# Binding a MADF domain through its charged helix and exposed loop

How can a small helical protein grip a surface that mixes charges, aromatic rings and exposed backbone? Charges need partners, rings need cover, and buried backbone needs hydrogen bonds to replace those made with water. This site, on a MADF domain-containing protein from Neoptera, poses all these problems to a 66-residue minibinder.

Target sequence: MANLIKFGSTEVFKFIEIYRSHECLWDTSNQNYKNRDMRNAALSSFAEELGIDGFGPKEITTKIKNIRSQYLQEKKKIRASTGTGSSTEDVYHPKLQWFNLLDSFLVASAEPRTTCSNLVS

Starting binder: SMKRIRRIIFLIREIRVWSRRYRATLRAMKDPAKNNPKARKYLKWQSGQNRAYLEYLRKELKKKLQ

Structure prediction before any mutation:
């Protein structure tokens, strides 16, 4: 049964901290990123580190998807606000308290890419 | 325990990293070249973000040192 486990900011910060420590779950350049066995082991370790009854690998996977979705929505809002072009005072600033923590390591979808930073000649 | 010690070391290192980022934001807010309404709004938002995580980290460290 999916419970309404309410995560306050402290619990979300802890969740993201643990998520960051399991690189195979988010780093596309990690050698184990596509390794199903390594990802499953990481999710099991994640569940133990959280220590929340009834919040196992399945619930963690869902929470990761939701957090990443929220993060990407915020990135999209930022890009849209800079793309309308006339005034930087209209630039959107995310409401999520933990946005900067996520942004520090989810780089593949985090920064508007300049041509130079994305293109290795 | 080794688990507790590793947690303390991580928290101290993390506080050092994010404190550096926070101080850079404070320096930028004092920079005359960046003292305009748009830059100030962004930097205030940025500093709030960094402060929230630092408050979490410091609470966690305090728990481990008790």
């Amino acid at each position: 049964m999916a419970n309404l486990i309410k995560f306050g900011s402290t619990e979300v910060f802890k969740f993201i901290e643990i998520y960051r420590s399991h690189e195979c779950l988010w780093d596309t350049s990690n050698q184990n990123y596509k390794n199903r066995d390594m990802r499953n082991a990481a999710l099991s370790s994640f569940a133990e580190e959280l220590g929340i009854d009834g919040f196992g690998p399945k619930e963690i996977t869902t929470k990761i998807k939701n957090i990443r979705s929220q993060y990407l929505q915020e990135k999209k809002k930022i890009r849209a606000s800079t793309g309308t072009g006339s005034s930087t005072e209209d630039v959107y600033h995310p409401k999520l308290q933990w946005f900067n923590l996520l942004d520090s390591f989810l780089v593949a979808s985090a920064e508007p890419r300049t041509t130079c930073s994305n293109l290795v000649s | 325990s080794m688990k507790r010690i590793r947690r303390i070391i991580f928290l101290i290192r993390e506080i050092r990293v994010w404190s550096r980022r926070y101080r850079a934001t404070l320096r930028a807010m004092k920079d005359p070249a960046k003292n305009n309404p748009k830059a100030r709004k962004y930097l205030k938002w940025q500093s709030g973000q960094n402060r929230a995580y630092l408050e979490y980290l410091r609470k966690e460290l305090k728990k481990k040192l008790q």

All structures and effects on binding here are computed, not measured. Each variant carries swaps in the binder and is compared with the parent sequence, the best design so far.

## Around target N100 and the charged helix

Q: True or false: Q to N at position 49 with N to L at position 50 would outperform the parent sequence.

A: False, it is predicted to underperform. Binder Q49 hydrogen-bonds to the backbone of target L96, F99 and N100, and binder N50 to target N100. The variant has no reliable pose. Shorter reach or lost polarity could be responsible.

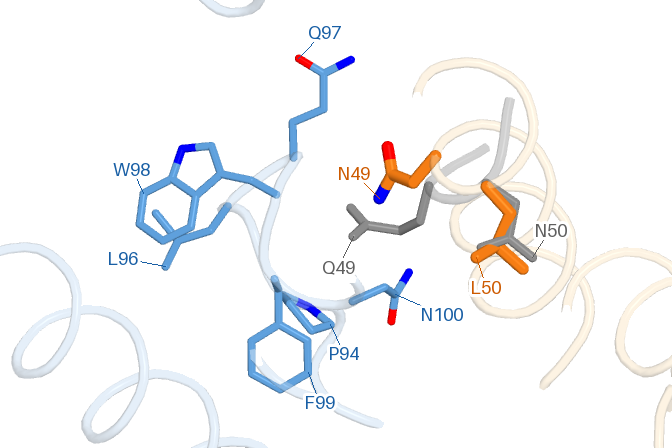
Q to N at position 49 and N to L at position 50 near target L96, F99 and N100, with old side chains gray, new ones orange and target residues blue. The close-ups each come from a single predicted structure, whose polar contacts are dashed; a bond that most other predictions lack is treated as absent in the text.

Q: Does E to H at position 14 improve recognition of the target?

A: No, predicted recognition worsens. Binder E14 forms a salt bridge with target R20. Histidine lacks the negative charge, which probably explains why the variant finds no dependable placement.

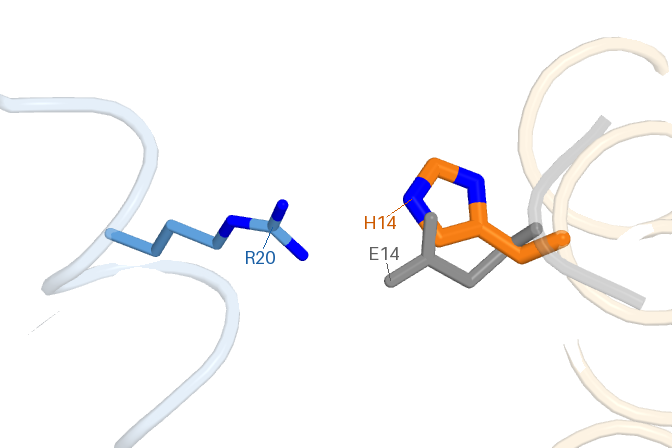
E to H at position 14, beside target R20.

Q: What's the verdict on E to D at position 14 with Q to H at position 46?

A: Neutral, with predicted binding about the same. Binder D14 keeps the bridge to target R20. Binder H46 hydrogen-bonds to target N100, as glutamine does, and also meets target V120. Elsewhere, binder Y42 and A52 lose their packing, perhaps offsetting any gain.

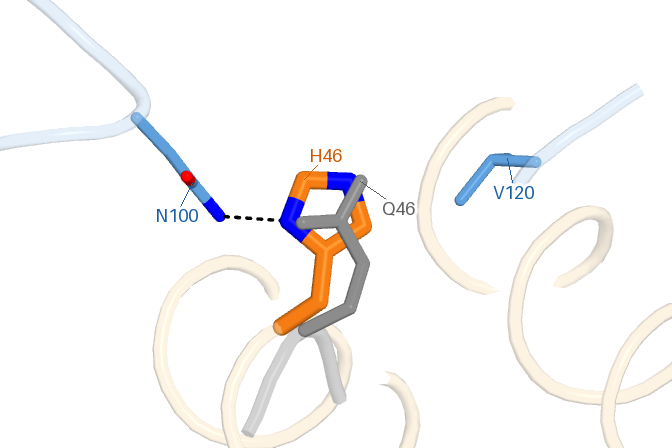
Q to H at position 46, with target N100 and V120.

Q: True or false: Q to H at position 46 with N to F at position 50 would beat the parent sequence.

A: False, it is predicted to fall far behind. Both original residues hydrogen-bond to target N100, and the variant's pose is uncertain. H46 is tolerated in the previous variant, casting suspicion on phenylalanine or on the combination.

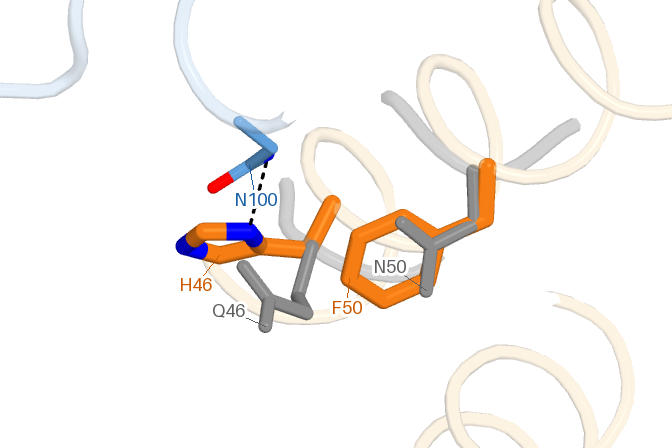
Q to H at position 46 and N to F at position 50, near target N100.

Q: Do F to Q at position 10 and Y to F at position 56 improve recognition?

A: No, modelled recognition worsens. Binder F10 rests against target E17, while binder Y56 covers target T10, F13 and K14 and hydrogen-bonds to E17. No clear pose emerges, and either the lost ring or the lost hydroxyl could be why.

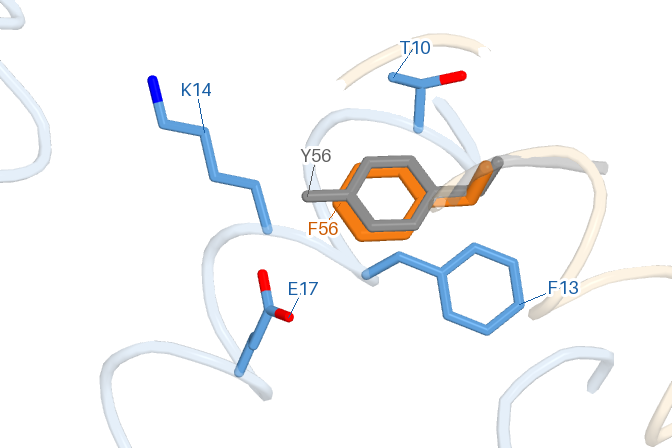
Y to F at position 56, with target T10, F13, K14 and E17.

Q: What's the verdict on E to I at position 14?

A: Unfavourable, with much weaker predicted binding and no reliable pose. Isoleucine cannot pair with target R20. Alongside the histidine and aspartate variants, this suggests that the position needs an acid.

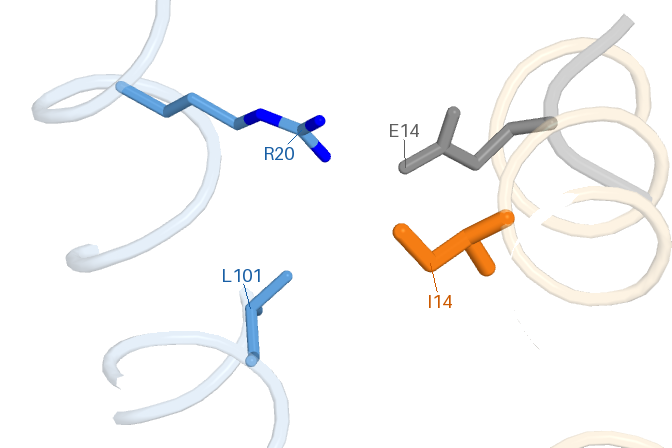
E to I at position 14, near target R20 and L101.

Q: True or false: A to S at position 52 with Y to H at position 56 would outperform the parent sequence.

A: False, it is expected to underperform. Both original residues lie against target F13, and the variant cannot be placed with confidence. More polar side chains may cover that ring poorly, and histidine may not reach target E17.

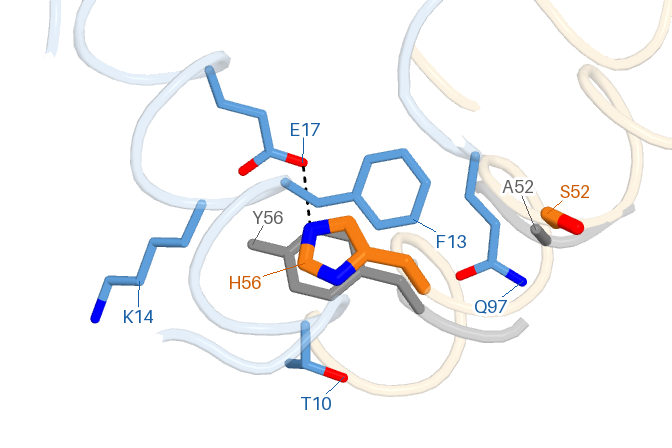
A to S at position 52 and Y to H at position 56, near target F13, E17 and Q97.

Q: Do R to Q at position 7 and E to D at position 14 improve recognition?

A: No, predicted recognition worsens sharply, leaving no trustworthy pose. Glutamine cannot keep binder R7's salt bridge to target E17. Since D14 can still bridge to target R20 in an earlier variant, losing the arginine is the likelier cause.

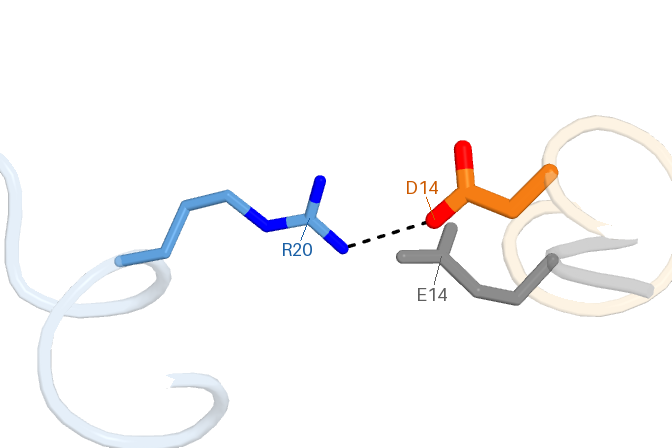
E to D at position 14, beside target R20.

## Around target H93

Q: What's the verdict on Y to H at position 42?

A: Favourable: predicted binding improves. Tyrosine only packs against target H93, whereas histidine both packs and hydrogen-bonds to it. That bond plausibly outweighs the one lost between binder Q46 and target N100. H42 joins the parent sequence.

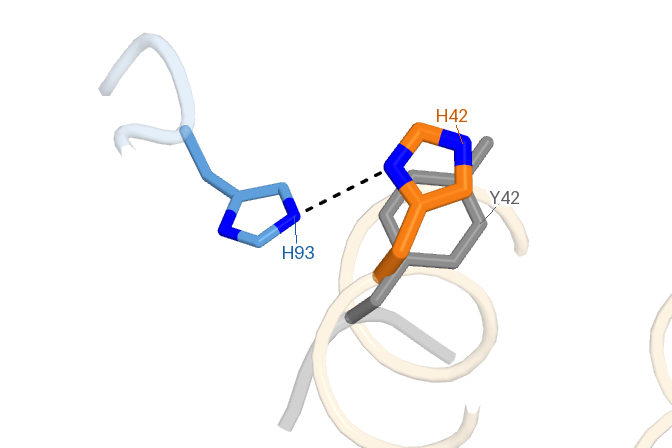
Y to H at position 42, beside target H93.

Q: True or false: K to H at position 41 with N to Y at position 50 would outperform the parent sequence.

A: True, it is predicted to do so. Binder H41 leans on target H93, as lysine does, while binder Y50 gives up a hydrogen bond and merely grazes target N100. These contacts don't explain the gain. Both swaps carry forward.

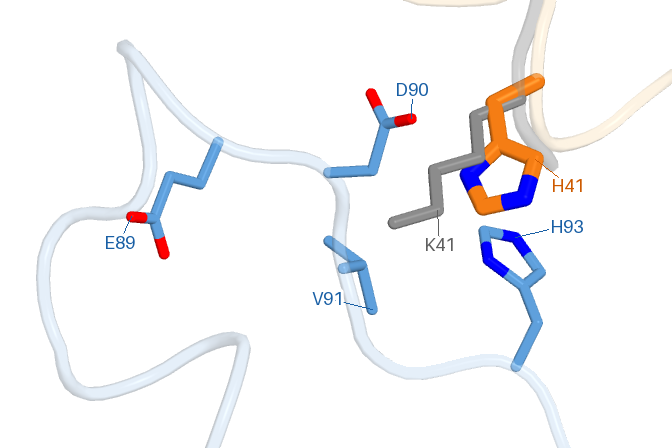
K to H at position 41, near target E89 and H93.

## The target loop from H93 to N100

Q: Does W to L at position 45 improve recognition?

A: No, predicted recognition is far worse, with no dependable pose. Binder W45 spreads over target H93, P94, F99 and N100 and hydrogen-bonds to the P94 backbone. Leucine lacks both the broad ring and its NH donor, and both probably matter.

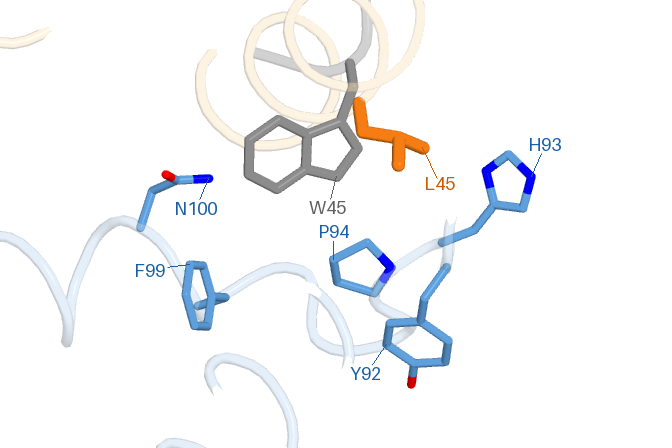
W to L at position 45, with target H93, P94, F99 and N100.

Q: What's the verdict on W to L at position 45 with Q to S at position 46?

A: Unfavourable, with far weaker modelled binding and an uncertain pose. Binder Q46 now only brushes target N100, so losing the tryptophan seems explanation enough.

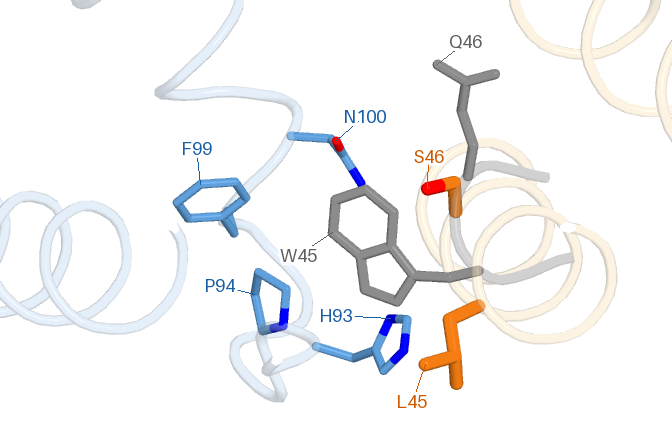
W to L at position 45 and Q to S at position 46, near target P94, F99 and N100.

Q: True or false: H to K at position 41 with Q to S at position 46 would beat the parent sequence.

A: False, the two are predicted to roughly tie. Binder K41 skims target E89 and H93 in place of histidine's packing, and binder S46 makes no lasting contact. Both positions seem peripheral, and the parent sequence stays.

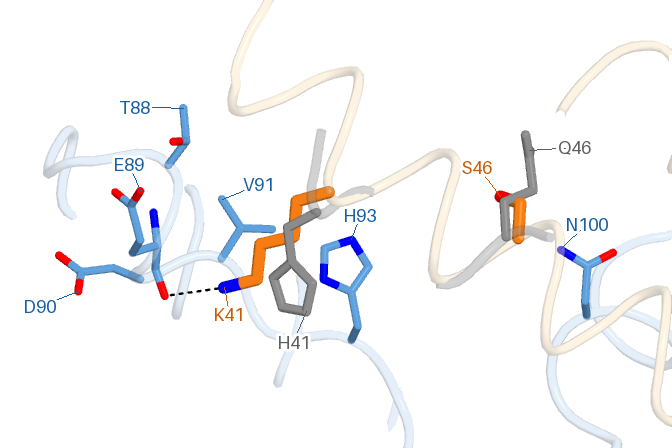
H to K at position 41 and Q to S at position 46, near target E89, H93 and N100.

Q: Do W to L at position 45 and Y to H at position 53 improve recognition?

A: No, predicted recognition drops steeply, with no reliable pose. Binder Y53 packs against target F13 and L101, but since L45 alone causes a large loss, this says little about histidine.

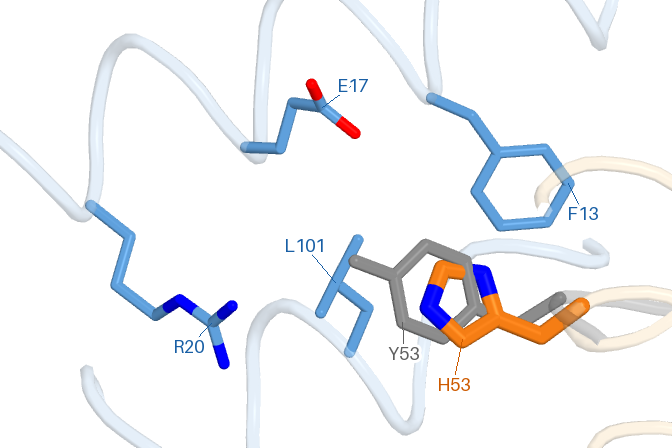
Y to H at position 53, laid onto the parent's pose, near target F13 and L101.

Q: What's the verdict on W to L at position 45 with Y to N at position 50?

A: Unfavourable, with much weaker binding expected. Binder N50 regains its hydrogen bond to target N100, but binder L45 packs only against target I78 and P94, without the backbone bond. Binder Q49 also loses its bond to target L96, suggesting that tryptophan helps seat its neighbour.

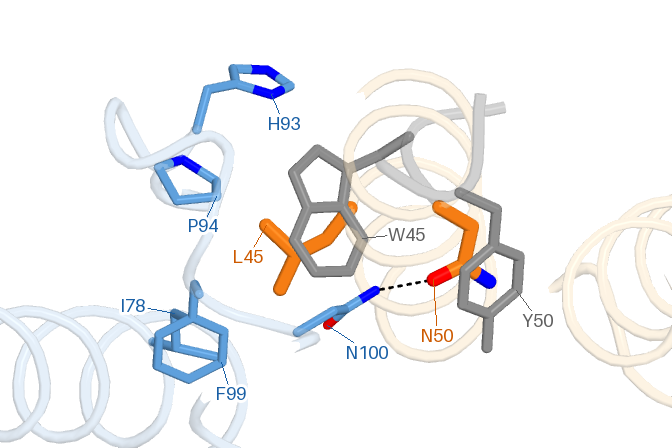
W to L at position 45 and Y to N at position 50, with target I78, P94 and N100.

Q: True or false: W to Y at position 45 would outperform the parent sequence.

A: False, it is predicted to do far worse, with no convincing pose. Aromaticity alone seems insufficient: tyrosine's ring is smaller, and its hydroxyl may be misplaced for the backbone of target P94.

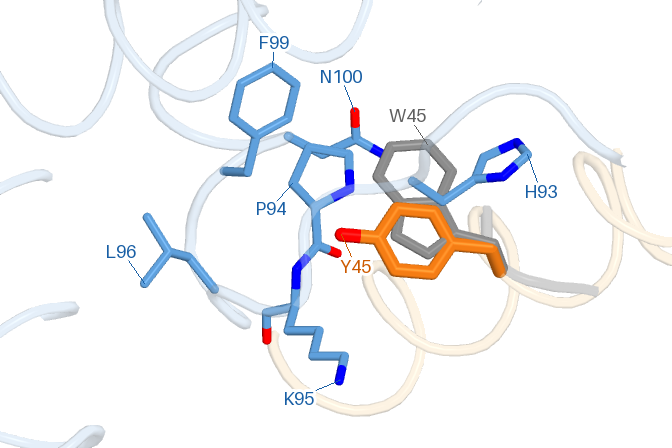
W to Y at position 45, laid onto the parent's pose, near target H93, P94 and F99.

## The patch at target F13 and L101

Q: Do A to L at position 52 and Y to W at position 53 improve recognition?

A: No, modelled recognition is far worse. Binder A52 fits against target F13 and Q97, and binder Y53 against target F13 and L101. The variant has no clear pose, possibly because one or both larger side chains crowd the patch.

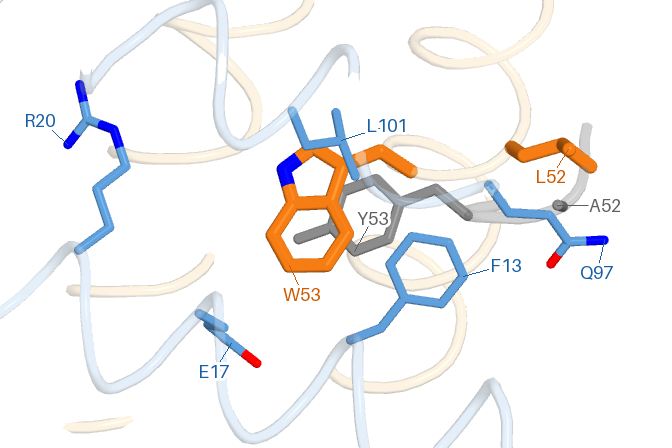
A to L at position 52 and Y to W at position 53, near target F13, Q97 and L101.

Q: What's the verdict on H to K at position 41 with Y to H at position 53?

A: Favourable: predicted binding improves, and both swaps are kept. Binder K41 only skims target E89 and H93, while binder H53 retains tyrosine's packing against target F13 and L101. K41 is part of an earlier tie, so the smaller ring at 53 may be what helps, though it is never tested alone.

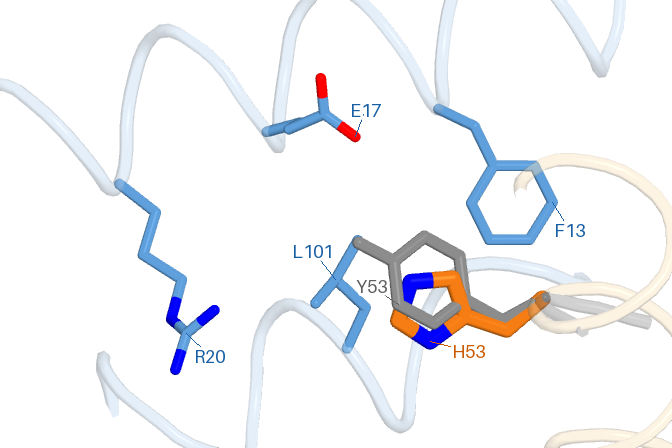
Y to H at position 53, with target F13 and L101.

## The whole interface

That last variant is the best overall, predicted to bind far better than the start, with a confidently modelled interface. It differs from the start at H42, Y50 and H53.

Final binder: SMKRIRRIIFLIREIRVWSRRYRATLRAMKDPAKNNPKARKHLKWQSGQYRAHLEYLRKELKKKLQ

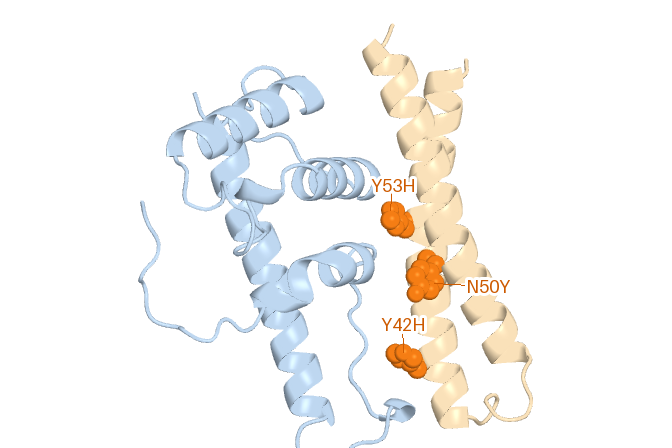
The final complex, with the target pale blue, the binder pale orange and the changed side chains as orange spheres.

Q: What does this target want from a binder?

A: On the binder's first helix, the predictions favour an acid at 14 for target R20 and probably arginine at 7 for target E17. On the second, they favour tryptophan at 45 against the target's loop and histidine at 42 to hydrogen-bond with target H93.

Paired swaps, which are less conclusive, support keeping binder F10 against target E17, binder Q49 for the loop backbone, and binder Y56 to cover target F13 and bond to E17. Beside target F13, they favour a small residue at 52 and a compact ring at 53. Binder positions 41 and 46 appear tolerant, while the role of Y50 remains unexplained.

The predictions argue against removing the salt-bridge charges, replacing binder W45 with leucine or tyrosine, and enlarging binder positions 52 and 53 together.